The binder covers a surface of a lysozyme inhibitor LprI family protein from Pseudomonadota that is formed by two separate stretches of the target chain. One presents acidic and amide side chains, and the other a small, glycine-rich loop leading into a helix. All structures and effects on binding described here are computed rather than measured, and the predictions may be mistaken.

Target sequence, possibly a single domain of the protein: MYIPCQRISWMLGTAMSMALPSAQAATACEDKAQNQAQLTACAAADLKQANARLNQLYREMQTRLSGDQRTVKLLVDAQKKWLGFRDAECALQTVRTTGGSIQSMNVASCLAALTQSRAKDFENLLGCSLAAGEQERASCAIPREASR

Starting binder, a 93-residue minibinder: SLPEELYKDLAELAQRILRGEAKDPEEELKKIKEKYTAKAAKSPKMLKFVEKMVNILGDDIKNILNGGPNTPEYIESILKTLKRIMERVIAQQ

Co-folded model of the target and the binder:
Amino acid sequence: MYIPCQRISWMLGTAMSMALPSAQAATACEDKAQNQAQLTACAAADLKQANARLNQLYREMQTRLSGDQRTVKLLVDAQKKWLGFRDAECALQTVRTTGGSIQSMNVASCLAALTQSRAKDFENLLGCSLAAGEQERASCAIPREASR
Amino acid sequence: SLPEELYKDLAELAQRILRGEAKDPEEELKKIKEKYTAKAAKSPKMLKFVEKMVNILGDDIKNILNGGPNTPEYIESILKTLKRIMERVIAQQ
């Protein structure tokens, strides 16, 4: 099955990003905010929550990999490189608002979005063994969730 | 509606600042605040909304006046933030 990147790209670029993600980002925190500093605090709280979720998924993956030190090493290395990528990408994406009073909010929002996207990647890796037939479970990078 | 009118007036001020056409941006913002505070006088919720929108653009105006960025990209980012807040208030009515 093939899904071309071009179809997905132009669909996402036209309309959908304004409605649903904005509604979720317009939380009780932003409703209470009265200035840009308080909006920045809301974005920082979103990042903290995204980091906590990502860390929870990361620990679950390490638990499932108990005794598989080679795969743990691959996971740790991938996550270190991803963290460096996240920080560099958000510096790039927000470069045009550098020096503005909105900058901290823009950076925190970018970091939160990339962290949420990475968490979705980890959810997919963890869900491989739940969605796969028994034949395909052996090919999952992260083995089946097991009771401890 | 009052939220849409306020947004449009703030967006026009921001665009005039970008074009170098606002000789006293803080005074122009103060006049917008007075106009919409009067229009919102009977609604505590609308008064809070007016104050929030004005405070946010005011923070950016002060930063621009202190040598911060005054570019199309920066102004657009400010306006996206203000528009999101306006749309949220409309949805809550």

The first target stretch runs from E30 to L39 and the second from R96 to N106. The binder meets them with its third and fourth helices and the loop that joins them. Each candidate carries one change and is compared with the parent sequence, meaning the best design up to that point.

The first candidate carries K52→W in the binder's third helix, where the lysine hydrogen bonds to the backbone of target E30 and D31 and rests against Q34. The change is predicted to be damaging. No dependable binding arrangement emerges, so new contacts cannot be assigned. A likely explanation is that the slender, flexible lysine can deliver its ammonium group to backbone carbonyls, whereas a rigid, uncharged indole cannot reach them in the same way.

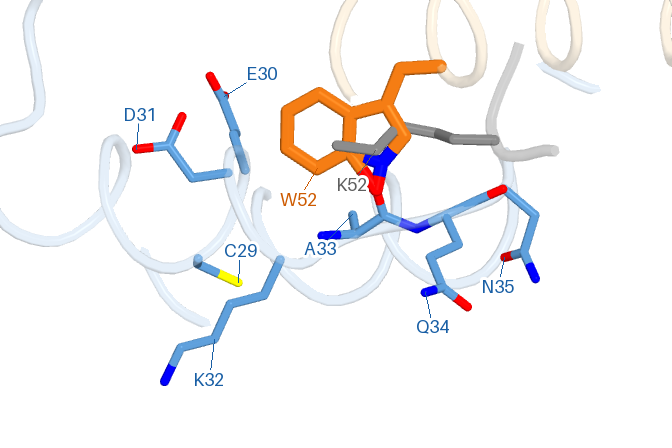
Binder K52→W near target C29 through N35, with the old side chain in gray, the new one in orange and target residues in blue. Dashes in these pictures mark polar contacts in a single prediction; the discussion ignores those that don't recur across predictions.

K52→H replaces the same lysine, with its bonds to the target backbone at E30 and D31, by a smaller ring. This candidate ranks worse, and its placement on the target is also uncertain. Histidine can donate hydrogen bonds, but it is shorter than lysine and mostly neutral. Taken with the tryptophan, it suggests that the position depends on reach and positive charge.

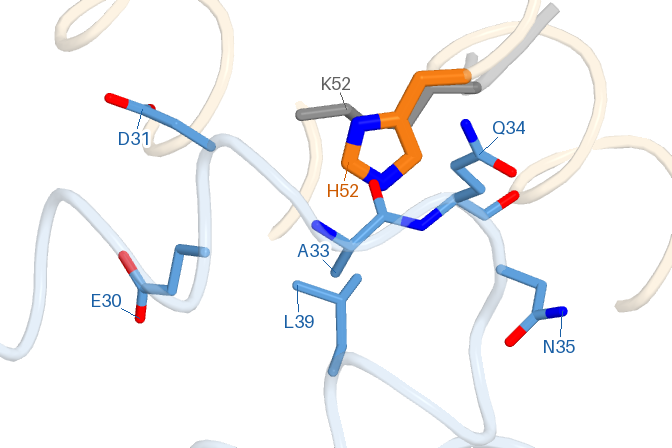
Binder K52→H beside target E30, D31, A33, Q34, N35 and L39.

In the fourth helix, I85→N alters a binder residue that only grazes target L39. Computed binding goes down, and the complex is no longer modelled with confidence. So faint a contact hardly explains the result. The isoleucine may instead support the binder's own helix packing, which a polar asparagine with low helix propensity would do poorly.

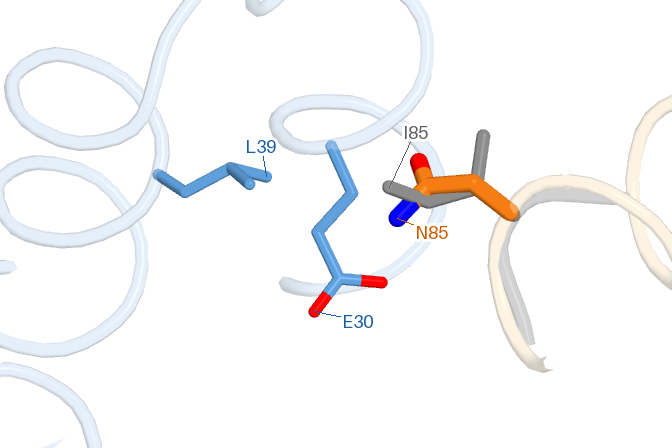
Binder I85→N with target E30 and L39.

D60→Y exchanges a third-helix aspartate that hydrogen bonds to target Q36 and S101, bridging the two stretches. The predicted effect is negative. The variant has no well-defined position on the target. Tyrosine removes a compact hydrogen bond acceptor and introduces a large ring, which plausibly crowds the place where the stretches meet.

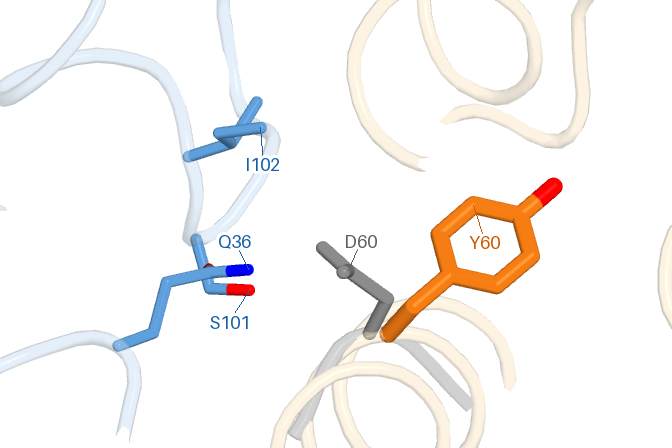
Binder D60→Y near target Q36, S101 and I102, with the variant laid onto the earlier design's pose.

L18→V lies in the binder's first helix, where the leucine has no sustained contact with the target. The change is predicted to be advantageous. Valine makes no lasting target contact either, so the interface offers no explanation, although a small adjustment within the binder's fold is possible. V18 enters the parent sequence.

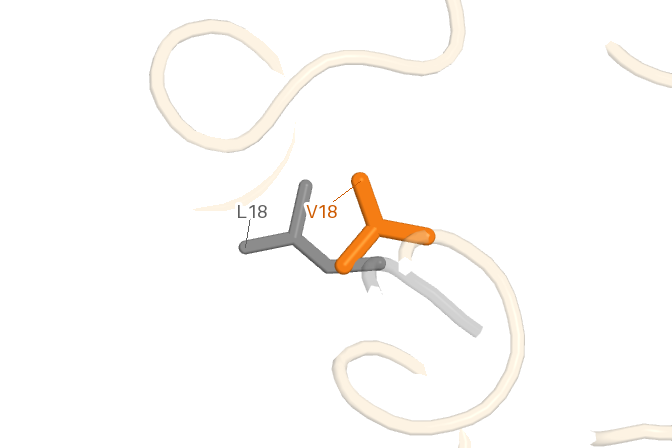
Binder L18→V, with no target residue close enough to be drawn.

Toward the end of the fourth helix, Q92→R replaces a glutamine that hydrogen bonds to target D31. This substitution is computed to be unfavorable, and it leaves the docking unresolved. Arginine might seem a natural partner for an aspartate, but binder R88 already forms a salt bridge with D31. A longer, positive side chain one turn away may compete with R88 or fit less well than the neutral amide.

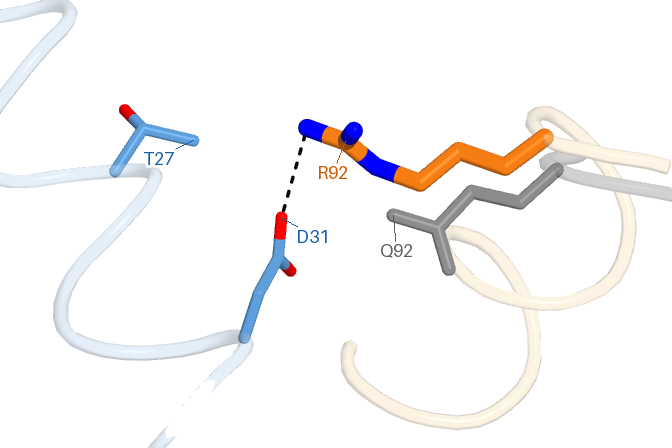
Binder Q92→R with target T27 and D31.

K83→Y changes a fourth-helix lysine that has no persistent partner on the target. It is predicted to be tolerated, ranking about level with the parent sequence. The tyrosine likewise forms no stable target contact, consistent with a position outside the binding face. With no clear gain, the parent sequence keeps K83.

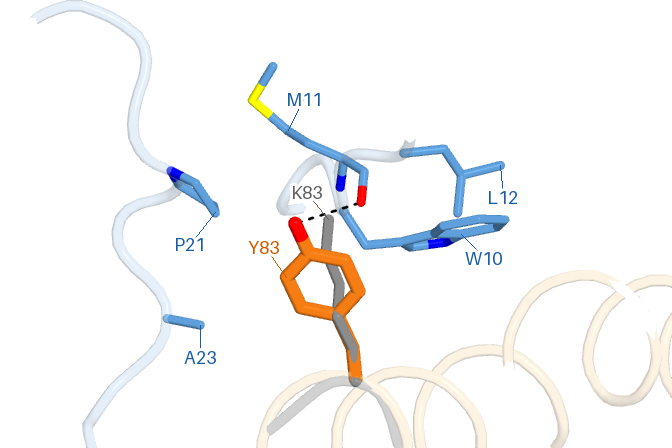
Binder K83→Y with target W10, M11, L12, P21 and A23, the old binder being laid onto the new pose.

S77→E acts on a fourth-helix serine that hydrogen bonds to target N106. Computed binding goes down sharply. No trustworthy arrangement of the two chains is found. Serine makes its bond at short range, so the longer glutamate probably overshoots N106 and forces a charge into a space where the proteins lie close together.

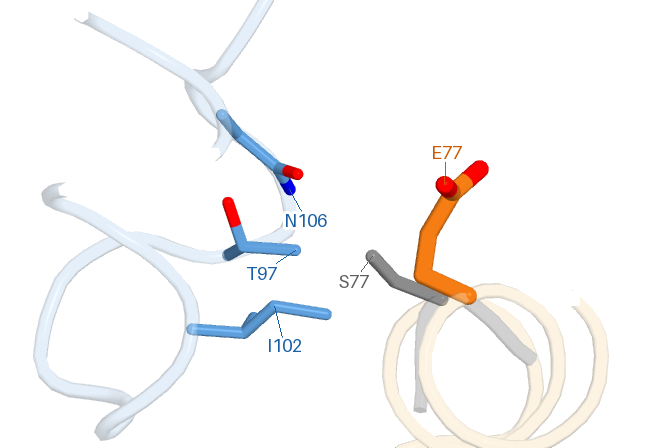
Binder S77→E among target T97, I102 and N106.

G68→N falls in the loop between the binder's third and fourth helices. The glycine has no regular target contact, although its neighbor P69 lies against target G99 and G100. The change is predicted to be severely damaging, and the binding geometry becomes uncertain. Lost side-chain contacts cannot be the cause. Glycine may allow a tight turn or a close approach to the target loop that even asparagine disturbs.

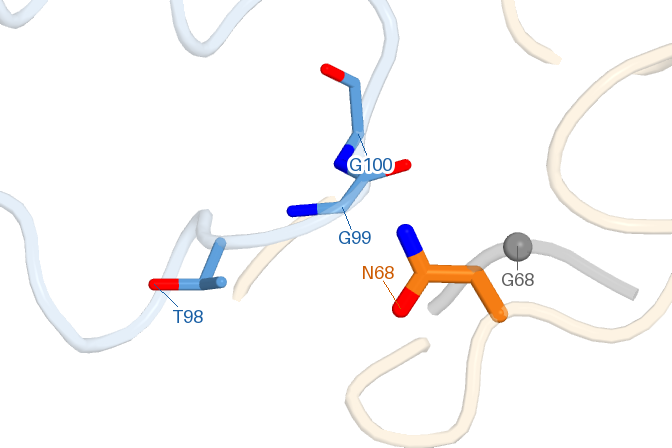
Binder G68→N near target T98, G99 and G100, with the variant superimposed on the earlier design's pose.

R84→Q substitutes a neutral amide for the fourth-helix arginine that forms a salt bridge with target E30. The candidate ranks far worse. Its contacts cannot be read reliably, but glutamine is shorter than arginine and has no charge to pair with the carboxylate. Hydrogen bonding capacity alone appears insufficient here.

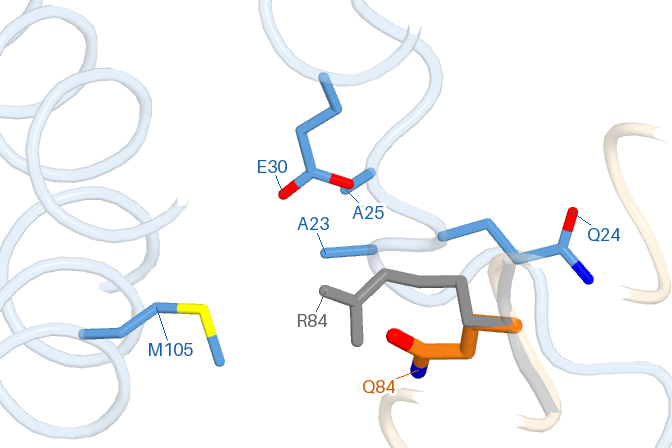
Binder R84→Q with target A23, Q24, A25, E30 and M105, the variant being laid onto the earlier design's pose.

R84→W puts a large aromatic group in place of that same arginine, the partner of target E30. The predicted effect is strongly negative, again without a credible model of the complex. Since a polar and an aromatic replacement both fare badly, the simplest inference is that the salt bridge they both remove helps hold the binder in place.

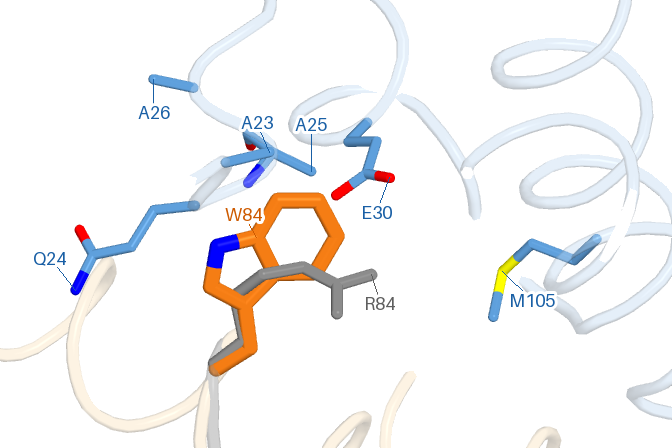
Binder R84→W with target A23 through A26, E30 and M105, the variant being overlaid on the earlier design's pose.

Q92→E returns to the binder glutamine that hydrogen bonds to target D31, this time keeping its shape while making it acidic. The change is computed to be highly unfavorable. The binder finds no convincing seat on the target. Glutamate loses the amide donor and would be expected to repel D31, which may explain why the drop is larger than with arginine. Neither charge improves on the neutral residue.

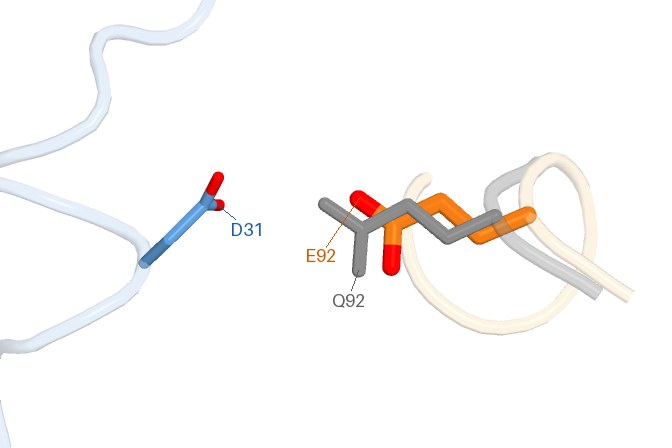
Binder Q92→E next to target D31.

A22→V sits in the loop after the binder's first helix, where the alanine does not consistently touch the target. Computed binding goes up. The valine also stays out of the interface, so target contacts do not account for the gain; the branched side chain might steady the binder's loop. The parent sequence now holds both V18 and V22.

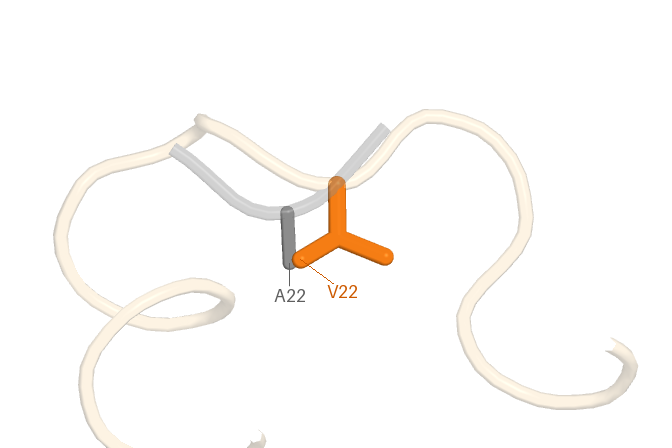
Binder A22→V, with no target residue near enough to appear.

Y74→I changes a well-connected residue early in the binder's fourth helix. The tyrosine lies against target T97, G100 and I102 and hydrogen bonds to both the backbone and the side chain of S101. This candidate ranks far better. Isoleucine keeps the packing on T97 and G100 but gives up the I102 contact and the bonds to S101. Elsewhere, binder D60 loses its hydrogen bond to S101 and binder P69 no longer rests on G100.

A list of losses does not by itself explain such a large predicted gain. One reading is that the bulky ring holds the target loop in an awkward fit, and that a compact hydrophobic side chain lets the surfaces settle together more easily. I74 joins V18 and V22 in the parent sequence.

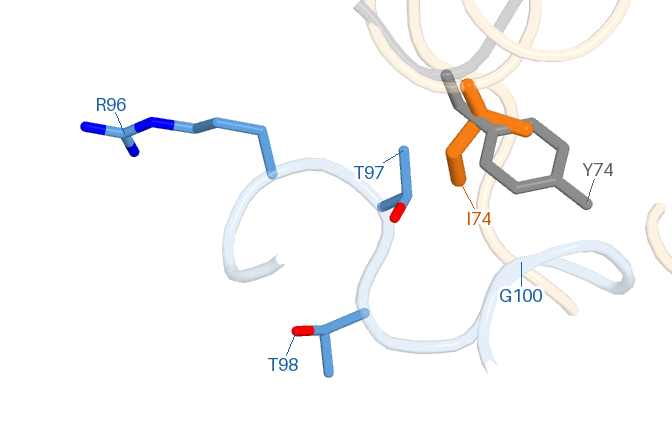
Binder Y74→I with target R96, T97, T98 and G100, the old binder being laid onto the new pose.

T81→A shortens a fourth-helix threonine that, in the current parent sequence, lightly brushes target L39, I102 and M105. The predicted effect is negative. Alanine retains only a marginal contact with I102. Threonine probably fills some space beside these hydrophobic residues that a methyl group leaves open, and it is kept.

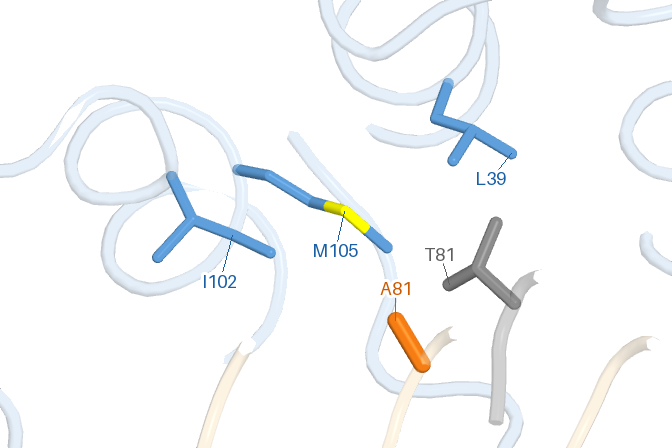
Binder T81→A facing target L39, I102 and M105.

The best design overall is L18→V/A22→V/Y74→I. It ranks far better than the starting binder, and its interface is predicted with confidence.

Final sequence: SLPEELYKDLAELAQRIVRGEVKDPEEELKKIKEKYTAKAAKSPKMLKFVEKMVNILGDDIKNILNGGPNTPEIIESILKTLKRIMERVIAQQ

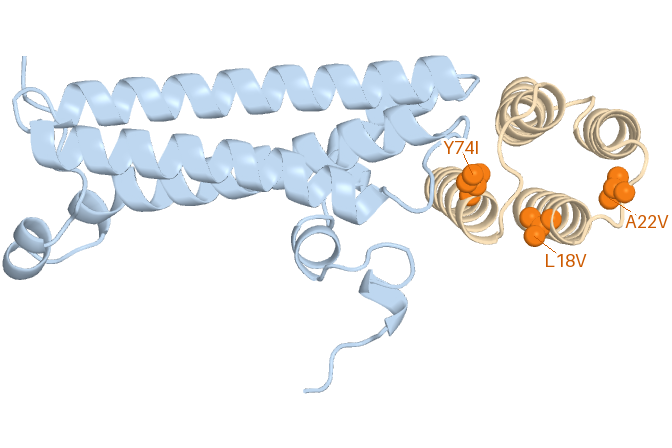
The whole final complex, with the target in pale blue, the binder in pale orange and the side chains that differ from the start as orange spheres.

Along the target's acidic edge, the predictions favor long, positive side chains and a neutral amide: binder R84 paired with target E30, R88 and Q92 engaging D31, and K52 bonding to the backbone of E30, D31 and A33. Rings at binder position 52, uncharged replacements at 84 and either charge at 92 are best avoided. In the final model, binder K48, N55, I56 and D59 continue the interface across target Q34, N35, Q36 and L39, although these positions, like R88, are untested.

Around the target's glycine-rich loop and the following helix, the predictions favor modest side chains. Binder I74 packs on target T97 and G100, I78 meets I102, and the short S77 bonds to N106, with binder N63, P69 and E73 lining the loop. Tyrosine at binder position 60 or 74, glutamate at 77 and trimming T81 to alanine are all disfavored. Residues with little or no target contact also count: the predictions favor keeping binder G68 and I85 and placing valine at 18 and 22, possibly because they support the shape that presents the binding face.